Side-chain replacements in a nanobody against a Methylobacterium DUF6894 protein

A surface that mixes charged and oily groups poses a chemical problem: a binder must cover the hydrocarbon without stranding the charges it shields from water. The site examined here, on a DUF6894 domain-containing protein from Methylobacterium, was of this kind. All structures and outcomes were computed, and experiments might show different effects on binding.

Target sequence: MRLMARYFFDVHDSQVTTLDEYGAECADRAAVADEALRVLCEIAGDWPQRHLHHGLRVTVRDGSGHIVHAASIQLSAQWLDEDRPATTPSTRTSGIAA

Starting nanobody: QVQLVESGGGLVQAGGTLKLSCAASGSDFELGSMAWYRQAPGKQRELVASIRSRDRTYYADSVKGRFTISKDNAENTLYLRMNSLKPEDTAVYYCKALVLRGGRYGLYWGQGTQVTVSS

Computed backbone of the complex, before any changes:
Amino acid sequence: MRLMARYFFDVHDSQVTTLDEYGAECADRAAVADEALRVLCEIAGDWPQRHLHHGLRVTVRDGSGHIVHAASIQLSAQWLDEDRPATTPSTRTSGIAA
Amino acid sequence: QVQLVESGGGLVQAGGTLKLSCAASGSDFELGSMAWYRQAPGKQRELVASIRSRDRTYYADSVKGRFTISKDNAENTLYLRMNSLKPEDTAVYYCKALVLRGGRYGLYWGQGTQVTVSS
């Protein structure tokens, strides 16, 4: 039998912070760390264009409100062929939308 | 607000089949990744299966080949078809969804549905 505790996974997206109102029960610190990474990867994977060239960070609060863990992810992407001599007019490069 | 409601649980004999549903409702939201978790008495909640917004799926080893996760984007509904059920699958099954609403992210959970597999 394990003692479960509830942790809250707050998401920090540039200037916006979303507090986790539900939380998740975790048995140990490894479970807390895994859930923090899963949240980051789910957000980045679901909406990659929103987080391109921006950091995402999760902070984890315990039941007393103390921050006990943090994780982050950074997405970047770039076209590597935009240095080549043009073979056709390059309106196909849709650049990074900001 | 977004609400998740599970249904489809029940009592079934070993070897049987169940199909769980999780309906997401609310106004002005976009669903991301969704997942099924389960929790048996005295055990920690574990991930059973997940599906990302681009239909990439994951299954826990204990259910791979027996369970199928799917979603209906038009109805905002997540499904779990459970075949070849075993007594070890007995648990409360919870739906989780990642939601984007008004530029904010939310992780939402349903209240759970009981699945009991008798030998």

Numbering ran sequentially along each chain, without an antibody scheme. The target's helices presented acidic E42 and D46, basic R38 and R50, and nonpolar V39 and I43, with W47 in a loop. The nanobody met them largely through its third binding loop, CDR3, with further contacts from CDR1 and the framework. Every replacement was made in the nanobody, and each mutant was built on and compared with the running best, initially the starting design.

1. G32->F in CDR1, with L100->Q in CDR3, was predicted to impair binding. G32 had only grazed target D46 and W47, while L100 had rested against target W47 and R50. The mutant could not be placed reliably on the target. Added bulk at 32 or a polar amide replacing leucine might have been responsible, but the two were not separated.

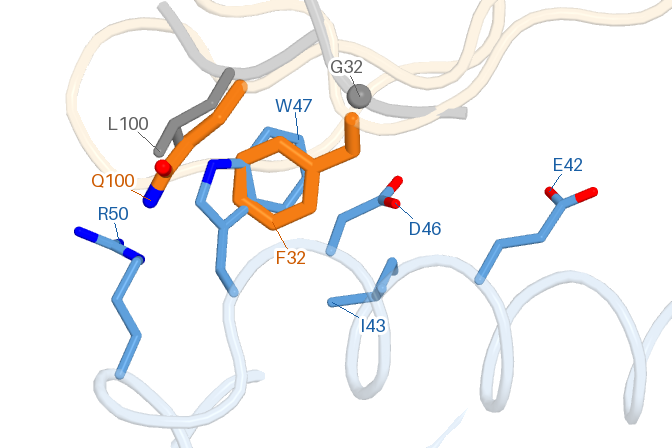
G32->F and L100->Q, laid onto the earlier pose near target D46, W47 and R50, with old side chains gray, new ones orange and target residues blue. The close-ups each come from a single predicted structure, whose polar contacts are dashed; a bond that most other predictions lack is treated as absent in the text.

2. Computed binding went down when G32->F was paired with S33->W, both in CDR1. S33 had touched target E42 and hydrogen-bonded to target D46, partly through backbone. No dependable binding geometry emerged. Two large rings may have crowded a place previously occupied by very small residues, though neither could be blamed individually.

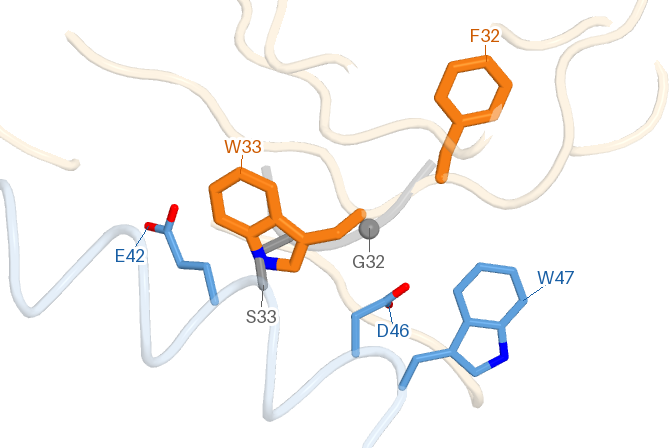
G32->F and S33->W near target E42, D46 and W47.

3. D55->G in CDR2 left predicted binding about the same, and the starting design was retained. Neither residue made lasting contact with the target, so the carboxylate apparently contributed little to the interface.

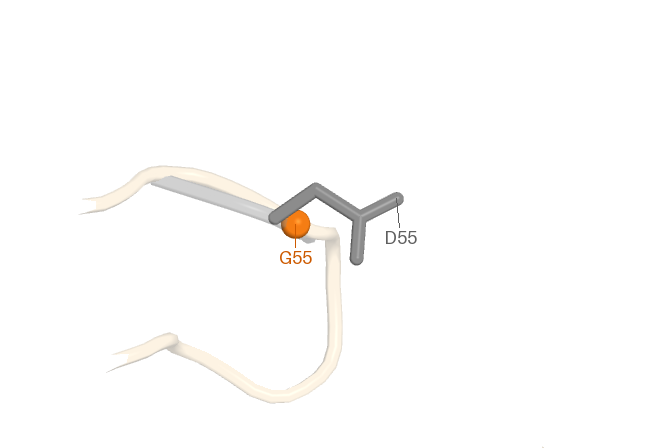
D55->G, with no target residue close enough to be drawn.

4. Together, R52->Q in CDR2 and Y105->Q in CDR3 were expected to reduce affinity. R52 had only brushed target C41, E42, G45 and D46. Y105 had lain against target D13, I43, W47 and H51 and hydrogen-bonded to R50 and H51. The mutant's placement was uncertain. Loss of the well-connected tyrosine seemed the likelier cause, but was not isolated.

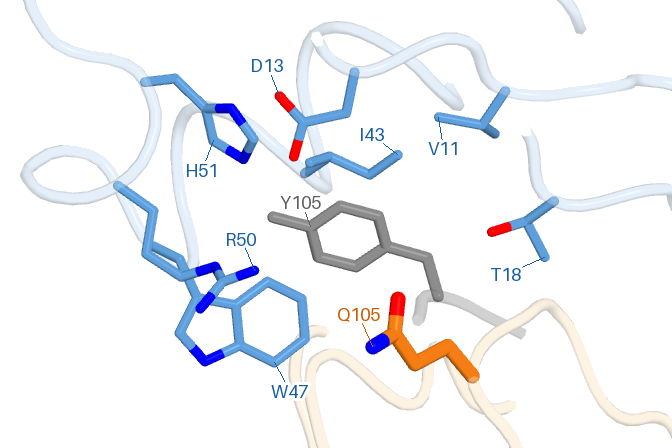
Y105->Q, laid onto the earlier pose among target D13, I43, W47, R50 and H51.

5. With S53->G in CDR2, computed binding hardly moved, and the running best stood. The serine's faint contact with target G45 and D46 disappeared, while the nanobody's R52 settled against those same residues, perhaps compensating for a small loss.

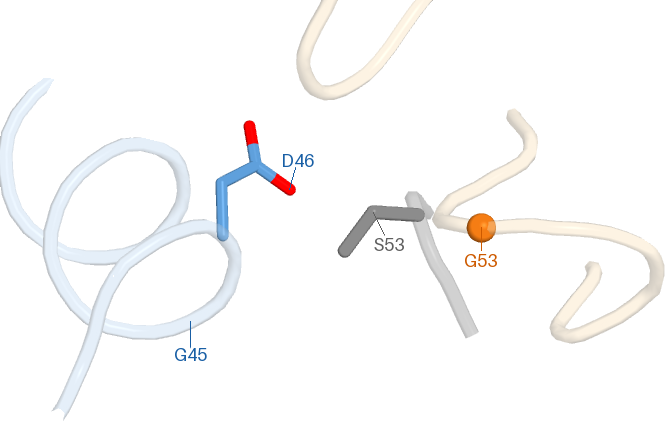
S53->G near target G45 and D46.

6. L107->Y in CDR3 was predicted to improve binding greatly, and the mutant became the running best. Leucine had contacted target V39. Tyrosine kept that contact and also reached target E42, leaning against it and forming a hydrogen bond. A ring tipped with a hydroxyl plausibly suited this boundary between nonpolar and acidic surface. The predicted gain came despite the loss of a salt bridge between the nanobody's K96 and target E42.

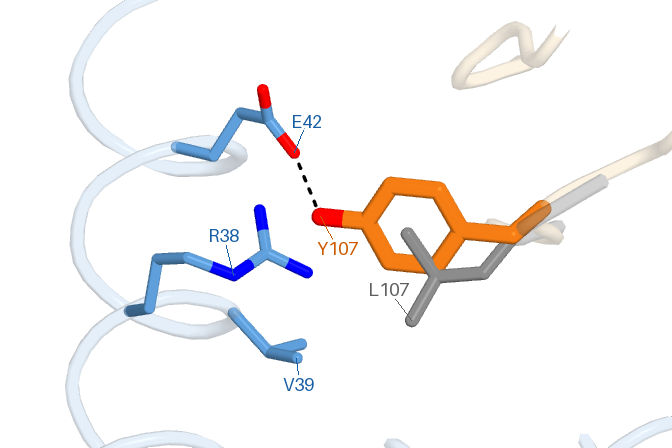
L107->Y beside target R38, V39 and E42.

7. S53->R in CDR2 was expected to enhance affinity, and was carried forward alongside Y107. In the running best, serine had simply rested against target D46. Arginine contacted both D46 and W47 and formed hydrogen bonds with D46 involving backbone atoms. No salt bridge appeared, so its reach and hydrogen bonding offered a better explanation than direct pairing of charges.

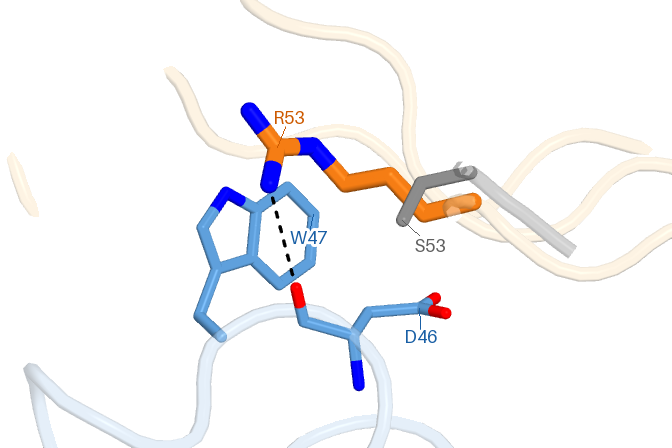
S53->R beside target D46 and W47.

8. Computed binding fell sharply with Y105->D in CDR3. The tyrosine had covered target I43, W47 and H51 and hydrogen-bonded to R50 and H51, whereas the aspartate mutant had no trustworthy pose. Although target R50 offered an opposite charge, a short carboxylate was probably a poor cover for the largely hydrophobic surface beside it.

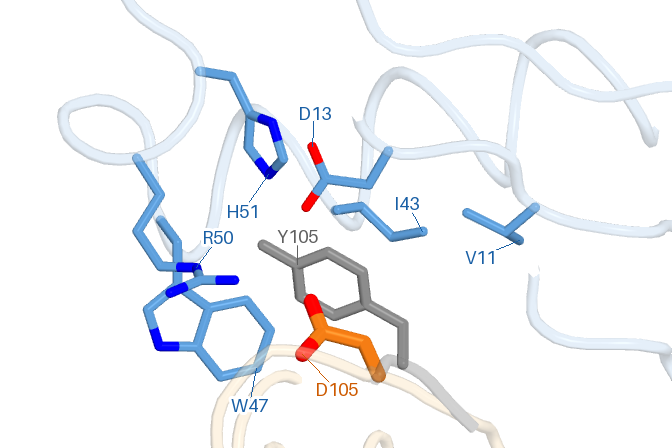
Y105->D, laid onto the earlier pose near target I43, W47, R50 and H51.

9. L98->I in CDR3 was predicted to impair binding severely. Both isomers contacted target E42, I43 and W47, so their immediate partners did not explain the result. Elsewhere, the nanobody's R53 lost its hydrogen bond to the backbone of target D46, Y107 no longer leaned on target E42, and K96 moved away from the like-charged target R38. Isoleucine branches closer to the backbone than leucine, and may have shifted the fit of the surrounding loops.

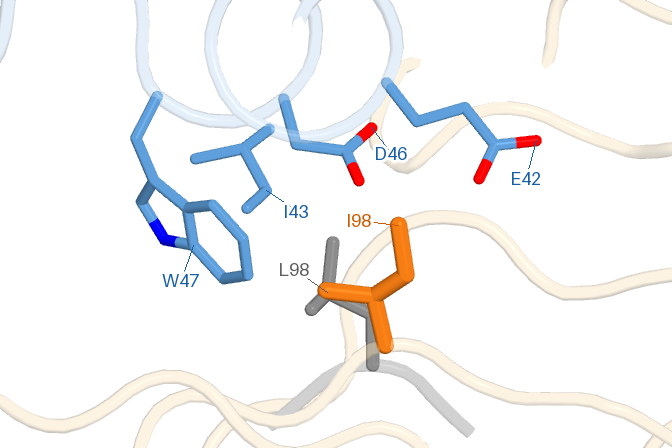
L98->I among target E42, I43, D46 and W47.

10. The CDR3 pair L100->I and Y107->L was expected to reduce affinity substantially. I100 retained leucine's contacts with target W47 and R50. L107 kept target V39 but gave up both the contact and the hydrogen bond with E42. The nanobody's K96 regained its salt bridge to E42 and Y105 touched target D13, evidently without compensating. Reversing the replacement from mutant 6 probably explained much of the decline, leaving the effect of I100 unresolved.

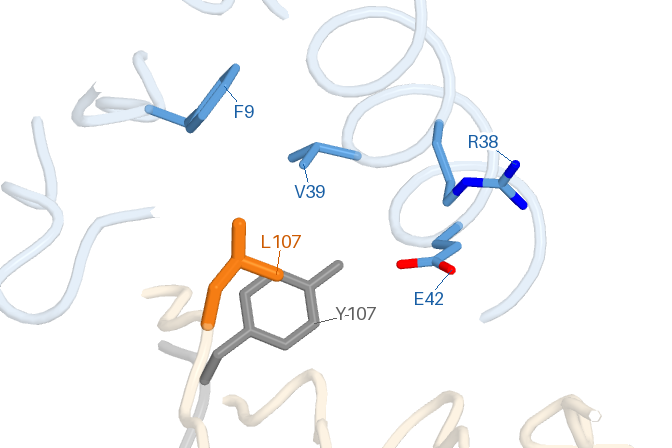
Y107->L near target R38, V39 and E42.

11. Computed binding went down with R53->H in CDR2. Histidine touched only target G45, abandoning arginine's contacts with D46 and W47 and its hydrogen bonds to D46. The nanobody's K96 also drew away from target R38. The shorter, stiffer side chain seemed unable to span the same surface.

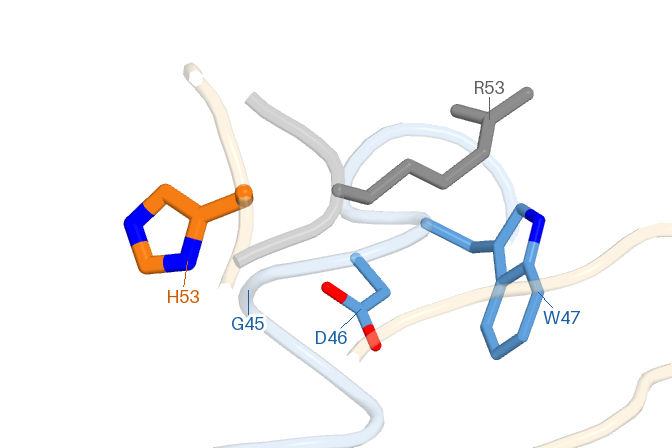
R53->H near target G45, D46 and W47.

12. Y107->R in CDR3 made no clear difference to predicted binding, and tyrosine was retained. Arginine preserved the contact with target V39 but exchanged E42 for a salt bridge to target D20 and a hydrogen bond to the backbone of target F9. The nanobody's L98 also gained contact with target D46. The position apparently accepted different polar partners, given a side chain able to cover V39 and reach beyond it.

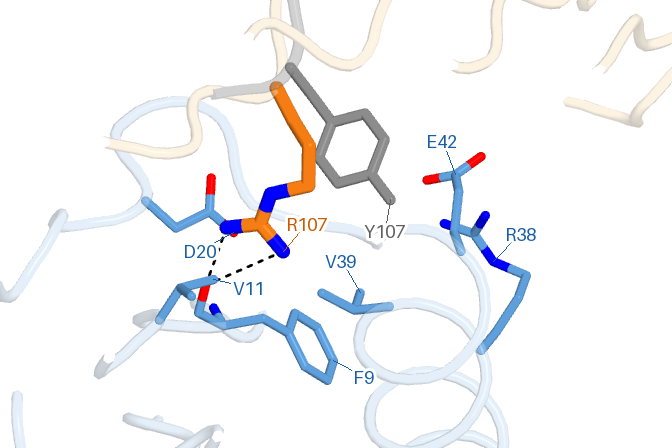
Y107->R among target F9, D20, V39 and E42.

13. Y105->N in CDR3 was expected to reduce affinity markedly. As with aspartate, the complex could not be modelled with confidence. Since asparagine is neutral, negative charge alone could not explain both results; the loss of tyrosine's broad contact with target I43, W47 and H51 was a plausible common cause.

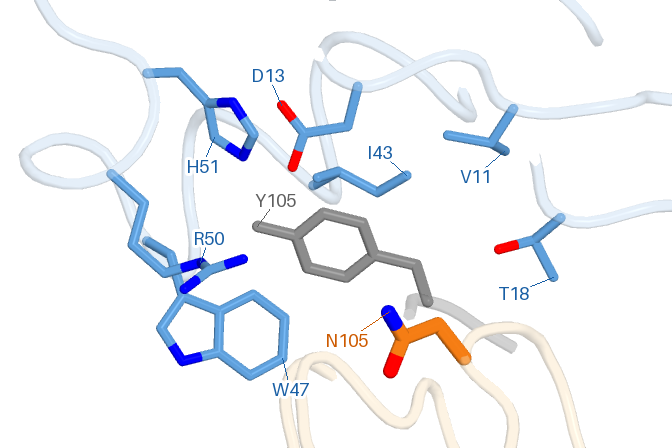
Y105->N, laid onto the earlier pose near target I43, W47, R50 and H51.

14. For Y105->H in CDR3, computed binding dropped steeply. Again no reliable arrangement was found. Histidine is aromatic and can hydrogen-bond, but its smaller, more polar ring was presumably a poor substitute for tyrosine against target I43, W47 and H51.

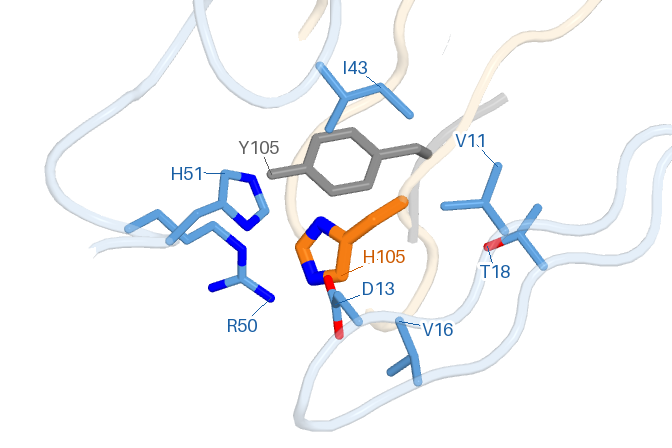
Y105->H near target I43, R50 and H51.

15. R104->N with Y105->F, both in CDR3, was predicted to impair binding. N104 still touched target V16 but lost arginine's hydrogen bond to the backbone of T17. F105 lay against target I43, W47, R50 and H51 and made a backbone hydrogen bond with T18, but lacked tyrosine's bonds to R50 and H51. The hydrophobic ring seemed sufficient to preserve a pose, and the lost hydrogen bonds at either position could have caused the decline.

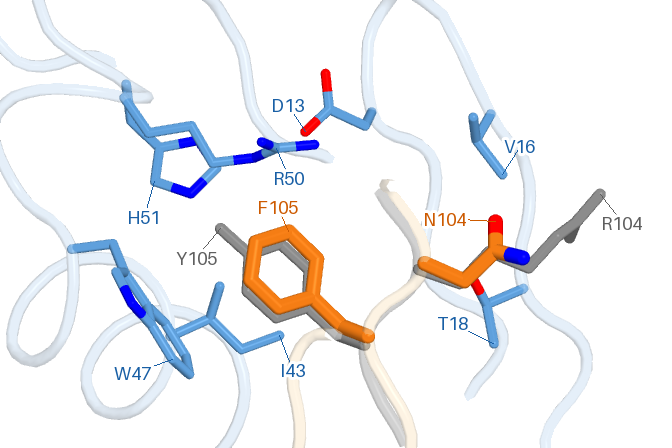
R104->N and Y105->F near target V16, T18, I43, W47, R50 and H51.

16. Combining R54->K in CDR2 with Y105->V in CDR3 lowered computed binding. Neither residue at 54 engaged the target consistently. V105 touched target I43 and made a backbone hydrogen bond with T18, but lost W47, R50 and H51, making it the likelier cause. That valine retained a pose where the polar substitutes had not suggested that nonpolar contact with I43 mattered.

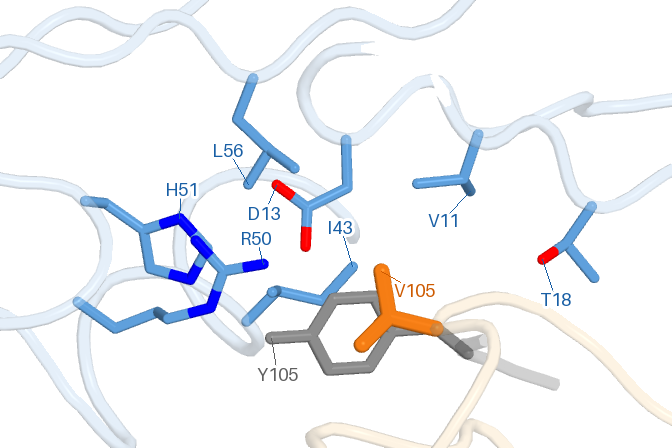
Y105->V near target T18, I43, R50 and H51.

17. S33->T in CDR1, with R52->S in CDR2, was predicted to improve binding, and both were kept. Threonine preserved serine's contact with target E42 and its hydrogen bonds to D46. In the running best, R52 had touched target E42, bonded to the backbone of C41 and E42, and formed a salt bridge with D46; serine merely skimmed D46. The nanobody's R53 also lost its bond to the D46 backbone, and Y107 its close packing against E42. These contacts did not explain the improvement, and neither replacement could be credited alone.

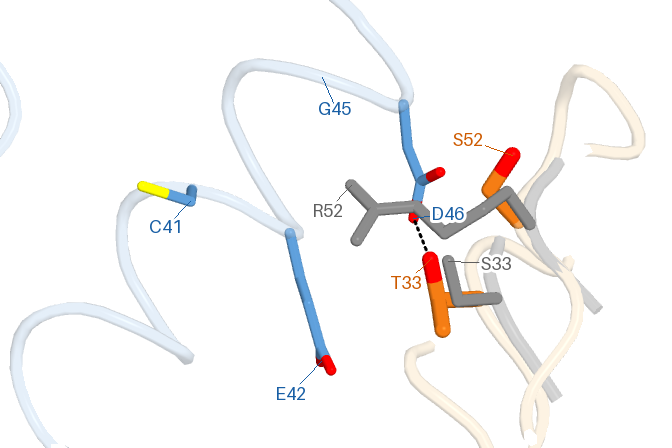
S33->T and R52->S beside target C41, E42, G45 and D46.

Mutant 17 was the overall best, carrying S33->T, R52->S, S53->R and L107->Y. Its interface was modelled with confidence, and its predicted binding was far better than that of the starting design.

Final nanobody: QVQLVESGGGLVQAGGTLKLSCAASGSDFELGTMAWYRQAPGKQRELVASISRRDRTYYADSVKGRFTISKDNAENTLYLRMNSLKPEDTAVYYCKALVLRGGRYGYYWGQGTQVTVSS

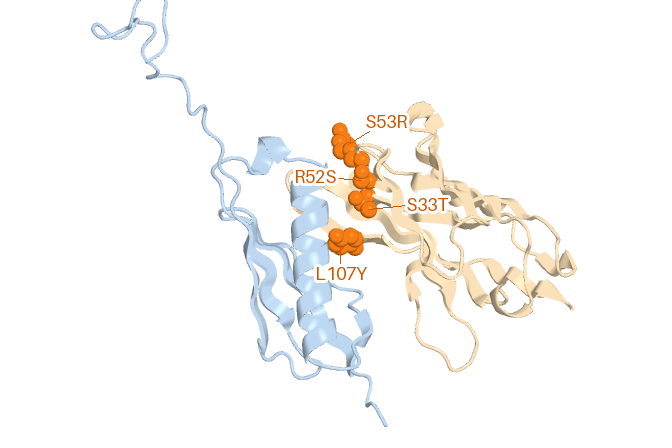
The final complex, with the target pale blue, the nanobody pale orange and side chains differing from the start shown as orange spheres.

The predictions favored a hydrophobic centre with hydrogen bonds around its edge. Over target I43 and W47 they preferred leucine at nanobody position 98 and tyrosine at 105, which also bonded to target R50 and H51. Position 107 called for a long side chain with a polar tip, tyrosine or arginine, extending past target V39. Target D46 was best served by arginine at 53 and a small hydroxyl residue at 33, with serine at 52 accompanying the threonine. L100 and R104 remained in contact, although neither was tested alone.

The predictions argued against isoleucine at 98, histidine at 53, leucine at 107 and every substitute tried at 105, particularly aspartate, asparagine and histidine. Bulky rings at 32 and 33 were also disfavored, though only in double mutants. Salt bridges were an unreliable guide, since two of the predicted improvements came with the loss of one.